# Redesigning a nanobody against a transcriptional regulator

The target, a transcriptional regulator (possibly one domain of it): MKAALVIRRRVIFGDRDFAELVVWRVPEPVPPSAHRFKYRLVYIVDGVRVIGFDNERGKGDHRHDGGEETPYHFLGVDRLLDDFVAAVESWRRDHGKD

The starting nanobody, numbered sequentially along the chain: QVQLQESGGGLVQAGGSLRLSCAASGNISNIFIMGWYRQAPGKEREFVAGILGRRLTFYADSVKGRFTISRDNAKNTVYLQMNSLKPEDTAVYYCAVAVLNVGGPPSQYDYWGQGTQVTVSS

Predicted starting complex, target first:
Amino acid sequence: MKAALVIRRRVIFGDRDFAELVVWRVPEPVPPSAHRFKYRLVYIVDGVRVIGFDNERGKGDHRHDGGEETPYHFLGVDRLLDDFVAAVESWRRDHGKD
Amino acid sequence: QVQLQESGGGLVQAGGSLRLSCAASGNISNIFIMGWYRQAPGKEREFVAGILGRRLTFYADSVKGRFTISRDNAKNTVYLQMNSLKPEDTAVYYCAVAVLNVGGPPSQYDYWGQGTQVTVSS
């Protein structure tokens, strides 16, 4: 099968912040991930990524919280979306954007 | 295809309140974002409020603290509670929806309602 785009969405929250979500279903896993999705979900504030979830660069499934990078346990696309939205909500609450 | 039906618009005095509703029907299983925009005569359509997923709300600065967006997932209906209304809130209010999509040009919203008029008199 060929790679297939599953999600491509831009979310504009205001003049200074937005999110971009891209998810592909891929014919072969992106090592070291074992699942068949390739994704990049980011929340950008003033041109800076403050939240990110991706598996694109050979590091496996991981998330970014500002400059901190930690492993992420991928449990499917629906859970990925929920986890991303929850992380963005938490960041916005903590930084007075809500 | 998704169909959107707004209701709840009308005439209200400054300081008053209105509650707008937008019911979504059709192929609604993949709705990801619901939101409200408004357009006053001679102005461009502007963002008012949005809800991402089930609970992440976000607002234009001009309405923050006065308007509250909420969603009834069982009814696939989004609401806009508008309090402390001002004459500058006078506009046609549009409901908008984005589904999880595959392919095509990037767009924040895929479907729009026909609008409901809100008029705030002094």

Every structure and every change in binding described here was predicted by computation, and none was confirmed by measurement.

## Round 1

Mutating Arg54 to Gly, in the binder's CDR2, came out ahead in the prediction. Neither residue held a steady contact with the target, but the neighbors gained some: Arg55 packed on Val85 and Ala86 of the target's helix, and Leu56 reached Arg92. Glycine's flexible backbone may have let the loop settle against the helix. This became the working design.

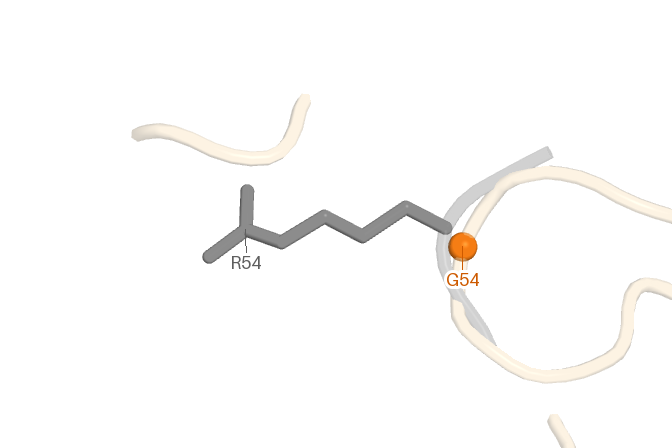
Arg54 to Gly, with the old side chain gray and the new one orange; target residues, blue in the close-ups, are too distant to appear here. The close-ups each come from a single predicted structure, whose polar contacts are dashed; the text follows the consensus of the predictions, so the two can differ.

## Round 2

Phe58 to Tyr, also in CDR2, left predicted affinity about the same. Both rings packed on Phe13, in a target strand, and the added hydroxyl found no partner. The working design kept Phe58.

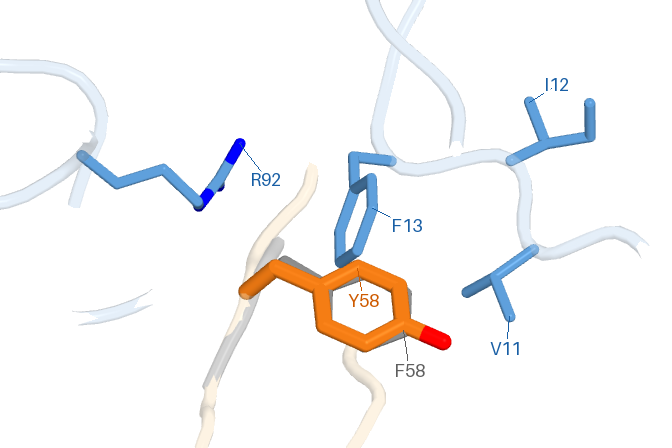
Phe58 to Tyr, with target Val11, Ile12, Phe13 and Arg92.

## Round 3

Arg55 to Glu and Leu56 to Phe in CDR2, with Val99 to Leu in CDR3, ranked worse and were dropped. Arg55 had packed on the helix and formed a salt bridge with target Glu89, whereas Glu55 only grazed that like-charged residue. Phe56 kept leucine's partners, and Leu99 kept the backbone hydrogen bond to target Arg9. Position 55 is therefore the likeliest cause, though it was not isolated.

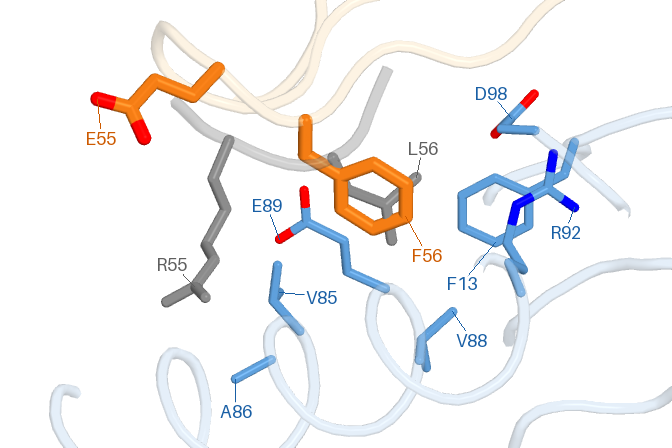
Arg55 to Glu and Leu56 to Phe, with target residues including Phe13, Val85 and Glu89.

## Round 4

Arg55 to Ser, Leu56 to Ile and, in CDR3, Gly104 to Ala came out far behind in the prediction. Serine lost the salt bridge and seemed too short to pack on the helix. Ile56 retained leucine's contacts, position 104 stayed marginal, and the binder's Ala98 lost its packing on target Arg9. Any of the three could have contributed, and none was kept.

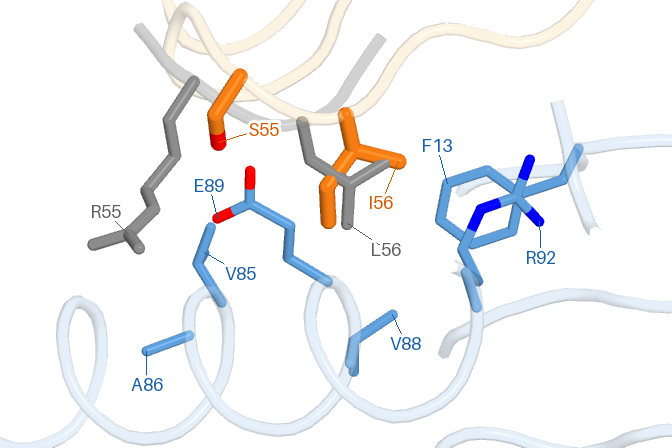
Arg55 to Ser and Leu56 to Ile, with target residues including Val85, Ala86 and Glu89.

## Round 5

On its own, Arg55 to Tyr ranked level with the working design. The ring packed on target Val85 and Glu89, and a hydrogen bond went to the Ala86 backbone. Elsewhere, the binder's Tyr59 met target Asp98, and Pro106 met Arg8. The salt bridge thus looked replaceable, provided the side chain still lay against the helix. Arg55 stayed.

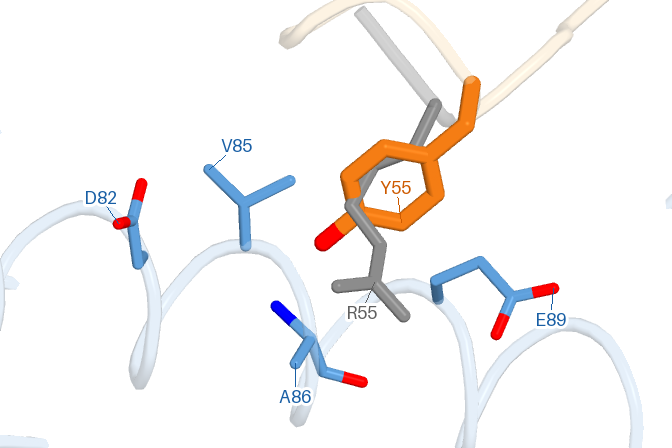
Arg55 to Tyr, with target Asp82, Val85, Ala86 and Glu89.

## Round 6

With Leu52 to Ile, Leu56 to Pro and Phe58 to Asn, all in CDR2, the design was far inferior by the score and was discarded. All three original residues had packed on target Phe13, and both leucines on Val85. The variant could not be placed reliably on the target, so its contacts are unknown. Losing a ring while constraining the backbone with proline plausibly disrupted this hydrophobic cluster.

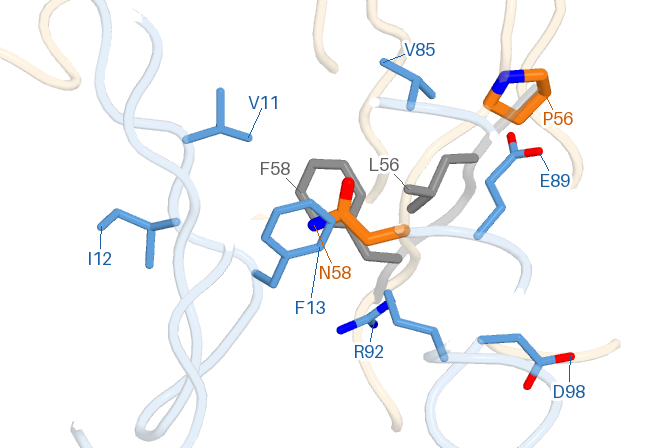
Leu56 to Pro and Phe58 to Asn, with target residues including Phe13 and Val85.

## Round 7

Predicted affinity was much lower for Leu56 to Glu combined with Asn101 to Asp and Val102 to Trp in CDR3. Glu56 formed a salt bridge with target Arg92, but sat near the like charge of Glu89 and gave up Phe13, Val85 and Val88. Asp101 remained peripheral, and Trp102 lost valine's packing on target Leu5 and Val6. The new ion pair probably could not repay hydrophobic losses in both loops, and the set was rejected.

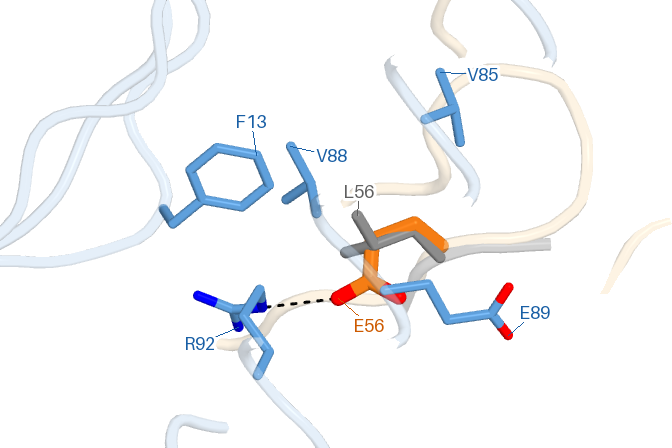
Leu56 to Glu, with target Phe13, Val85, Val88, Glu89 and Arg92.

## Round 8

Phe58 to Tyr, now paired with Ala98 to Met in CDR3, ranked better. The partners were unchanged: target Phe13 for position 58 and Arg9 for position 98. Since Tyr58 alone had been neutral, the gain points to methionine or to the pairing. Its longer side chain may cover more of the arginine's aliphatic stem. Both mutations entered the working design.

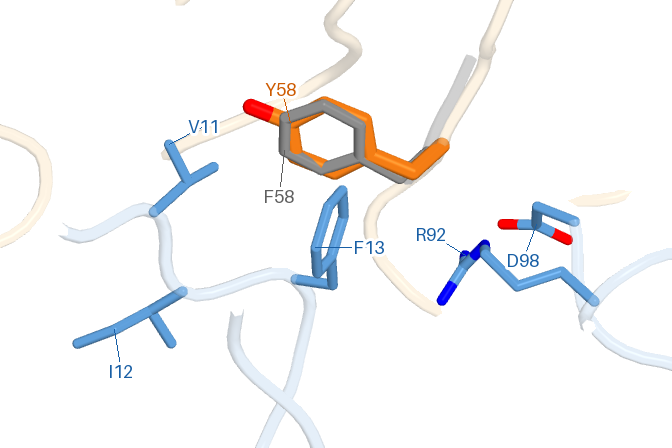
Phe58 to Tyr, with target residues including Val11, Ile12 and Phe13.

## Round 9

The prediction barely moved for Pro106 to Leu in CDR3. Proline had packed on target Arg10. Leucine added packing on Arg8 and a backbone-to-backbone hydrogen bond with Arg10, but the binder's Leu100 lost target Leu81. These changes may have canceled, and Pro106 remained.

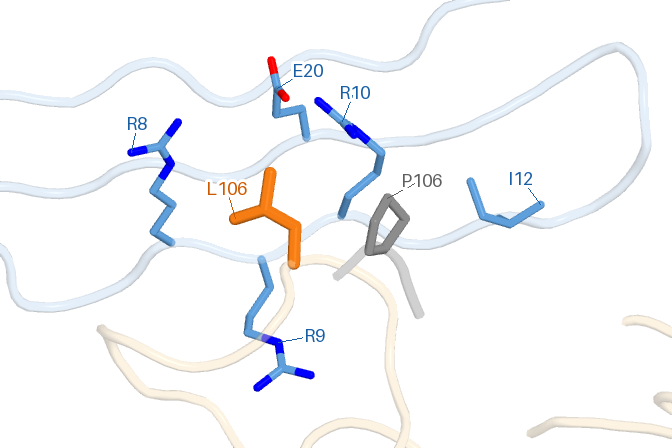
Pro106 to Leu, with target residues including Arg8, Arg9 and Arg10.

## Round 10

Leu52 to Phe, Gly53 to Arg and Tyr58 to His, all in CDR2, came out behind in the prediction and were not kept. Phe52 retained target Val11, Phe13 and Val85, and His58 still packed on Phe13, adding a hydrogen bond to its backbone. Arg53, where glycine had made no steady contact, reached Leu81 and formed salt bridges with Asp78 and Asp82. The only loss was Leu56's packing on Arg92, so the contacts do not readily explain the result.

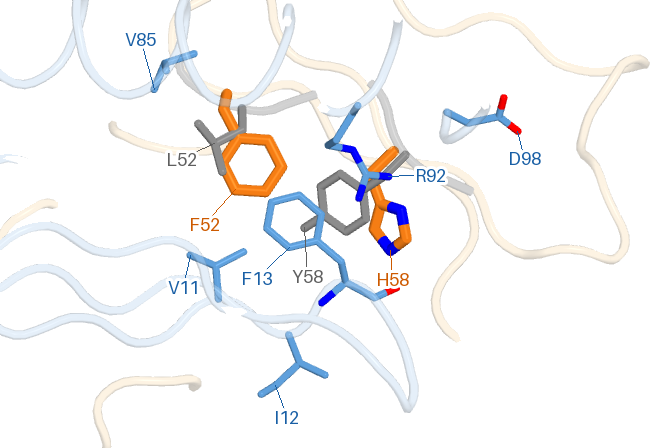
Leu52 to Phe and Tyr58 to His, with target residues including Val11, Phe13 and Val85.

## Round 11

Tyr58 to Glu with Gly103 to Ser in CDR3 ranked far worse. The pose shifted, and Glu58 left target Phe13 for a salt bridge with Arg9 and contacts with Val11 and the Ile12 backbone. The binder's Leu52 lost Phe13 and Val85, and CDR1 rearranged its packing. Position 103 made no steady contact either way, so I suspect the ring at 58 had helped hold the pose. Both mutations were dropped.

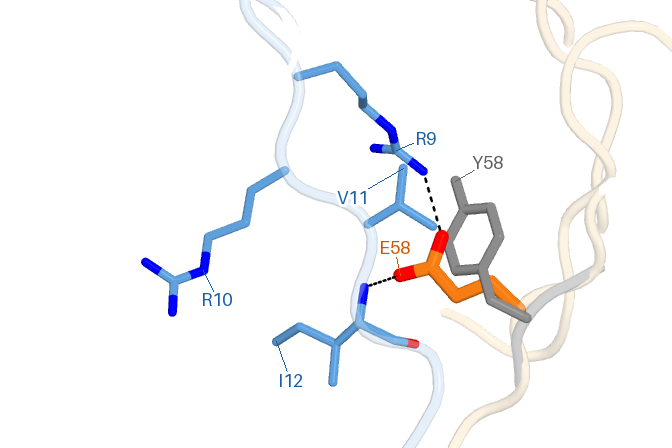
Tyr58 to Glu, with the old binder laid onto the new pose beside target Arg9, Arg10, Val11 and Ile12.

## Round 12

Leu56 to Arg, made alone, lowered predicted affinity sharply. Leucine had spanned target Phe13, Val85, Val88, Glu89 and Arg92, and with arginine no dependable pose emerged. A long, charged side chain probably suits this largely hydrophobic patch poorly, especially beside Arg92. Leu56 stayed.

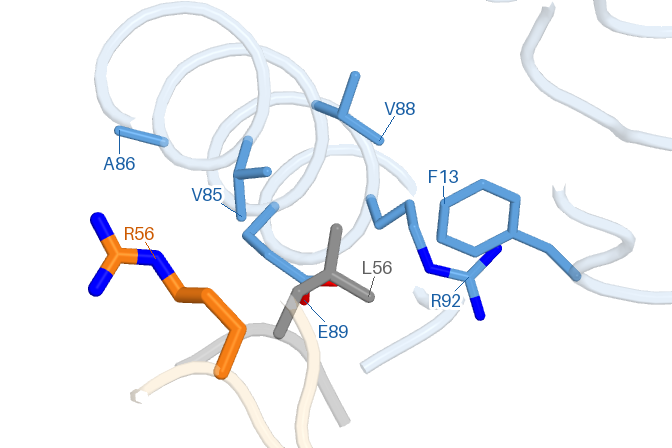
Leu56 to Arg, with target residues including Phe13, Val85, Val88 and Arg92.

## Round 13

The pair Leu56 to Gln and Ser107 to Phe, the latter in CDR3, was far inferior by the score and was set aside. Of leucine's partners, Gln56 kept only Arg92. Phe107 traded a backbone hydrogen bond with target Arg10 for packing on Arg10 and Ile12. The binder's Val102 also lost Leu5, and its Asp61 neared the like charge of target Asp15. Despite these complications, the result fits a need for a nonpolar residue at 56.

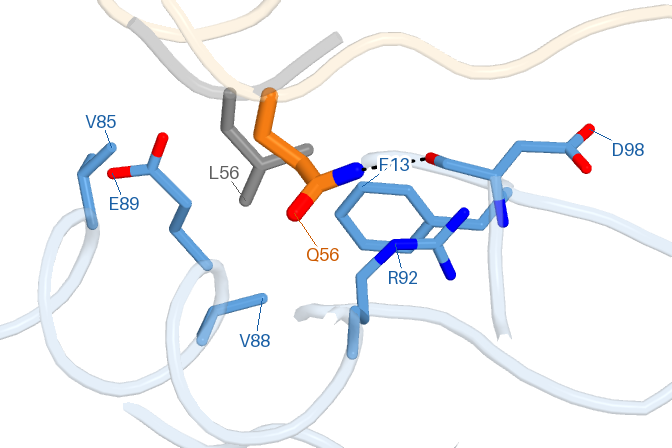
Leu56 to Gln, with target residues including Phe13, Val85, Val88 and Arg92.

## Round 14

Tyr59 to Asn, in CDR2, ranked about the same. Neither side chain engaged the target steadily, which probably explains the indifference. The working design kept Tyr59.

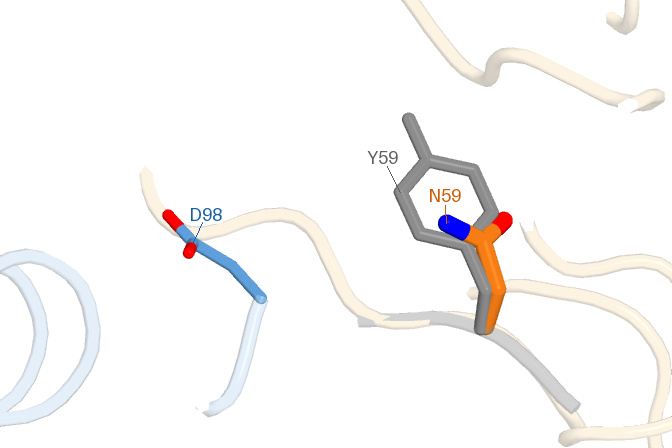
Tyr59 to Asn, with target Asp98.

## Round 15

Val102 to Pro and Ser107 to Ala, both in CDR3, came out even in the prediction. The pose shifted: Pro102 kept target Val6, lost Leu5 and made a backbone hydrogen bond to Arg25, while Ala107 left Arg10 for Val6. The binder's Phe32 and Arg55 gained contacts as Ile33, Val99 and Leu100 lost some. The exchange appeared to balance, and neither mutation was adopted.

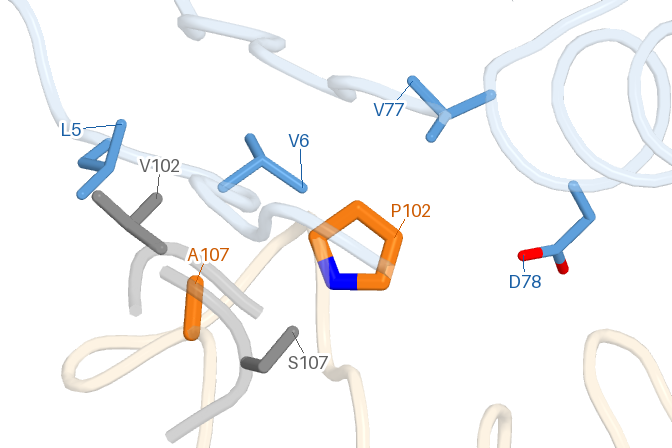
Val102 to Pro and Ser107 to Ala, with the old binder laid onto the new pose beside target Leu5, Val6, Val77 and Asp78.

## Round 16

Predicted affinity was higher with Gly53 to Leu, Val102 to Ala and Pro106 to Leu, and all three were carried forward. Leu53 gave CDR2 new hydrophobic packing on target Leu81 and Val85. Ala102, though smaller, added Ile7 to Leu5 and Val6. Leu106 again gained Arg8 and the Arg10 backbone, plus a backbone hydrogen bond to Arg9. Because Leu106 alone had been neutral, the gain probably required at least one of its companions.

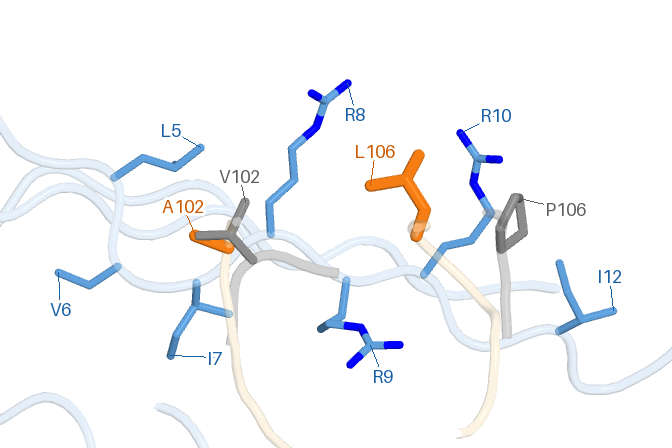
Val102 to Ala and Pro106 to Leu, with the target strand including Leu5 through Arg10.

## Round 17

Phe32 to Leu in CDR1, with Asn101 to Val in CDR3, was superior by the score and became the working design. Leu32 kept target Leu21 and exchanged Val11 and Val85 for Arg9. Asn101 had bonded to Arg9 and the Arg8 backbone, whereas Val101 packed on Leu5 and made a backbone hydrogen bond to Arg9. Leu100 and Ala102 now both paired with the Arg8 backbone, and Ala102 moved its packing to Arg9. Valine's preference for extended backbones may have helped this pairing, though Leu32's share cannot be separated.

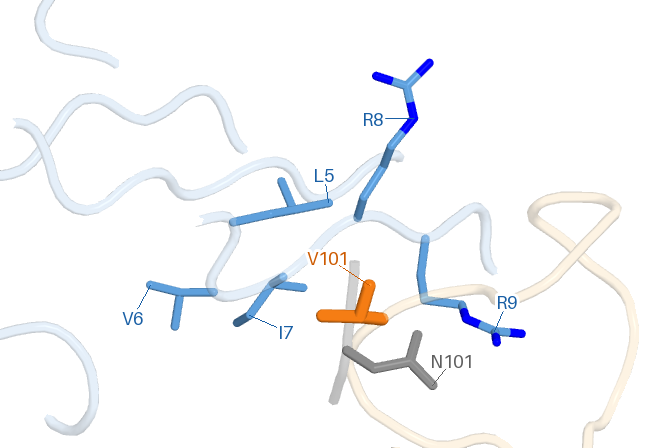
Asn101 to Val, with the target strand from Leu5 to Arg9.

## Round 18

Met98 to Asp and Val101 to Phe, both in CDR3, ranked far worse and were rejected. The binder's Asp98 kept the packing on target Arg9 and added a salt bridge. Phe101, however, lost Leu5 and Arg9 and only brushed Val6, and the backbone bonds from Leu100 and Ala102 to Arg8 disappeared. Either mutation could have disturbed the loop, and losing that pairing probably outweighed the salt bridge.

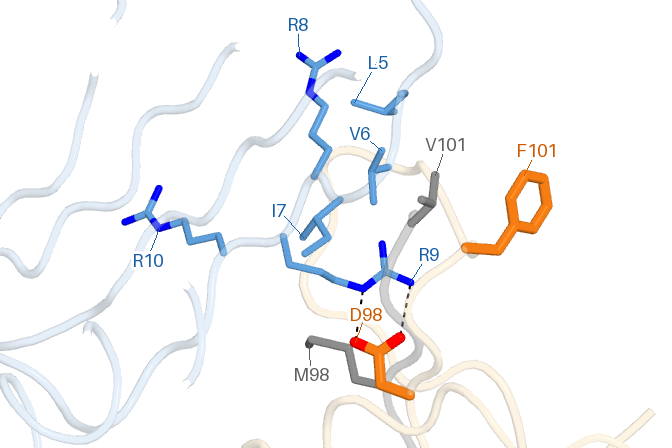
Met98 to Asp and Val101 to Phe, with the target strand from Leu5 to Arg10.

## What this target wants from a binder

The best design came from round 17 and ranked far better than the start, with a confidently predicted interface. It carried Phe32 to Leu, Gly53 to Leu, Arg54 to Gly, Phe58 to Tyr, Ala98 to Met, Asn101 to Val, Val102 to Ala and Pro106 to Leu.

Its sequence: QVQLQESGGGLVQAGGSLRLSCAASGNISNILIMGWYRQAPGKEREFVAGILLGRLTYYADSVKGRFTISRDNAKNTVYLQMNSLKPEDTAVYYCAVMVLVAGGPLSQYDYWGQGTQVTVSS

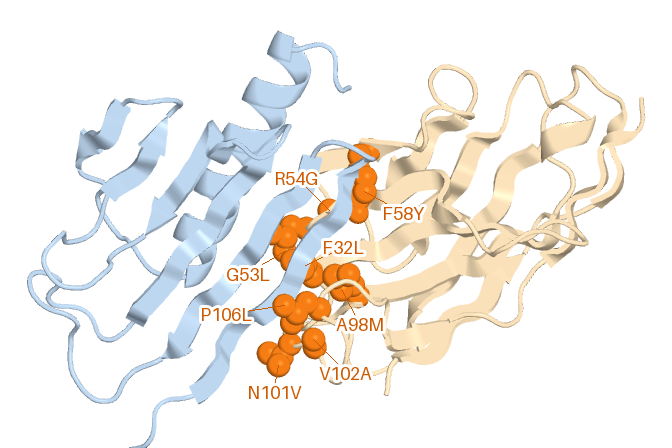
The final complex, with the target pale blue, the binder pale orange and the side chains that differ from the start as orange spheres.

The predictions favor a hydrophobic CDR2 covering target Phe13 and the helix face at Leu81, Val85 and Val88. That means leucine at 56, supported by leucines at 52 and 53, and Phe or Tyr at 58. Glycine suits 54, and 55 wants a side chain long enough to pack on the helix, such as Arg or Tyr.

In CDR3, they favor backbone hydrogen bonds along target Arg8 to Arg10, with compact nonpolar residues at 101 and 102 and leucines at 100 and 106. Target Arg9 is a hub, packed by the binder's Leu32 and Met98 and paired with its Asp110. Several of these preferences rest on combined mutations.

The predictions argue against charged or polar residues at 56, small polar or acidic residues at 55 and 58, and bulky aromatics at 101 or 102. New salt bridges were a poor guide: the designs that gained one at the cost of hydrophobic packing or backbone pairing did not come out ahead.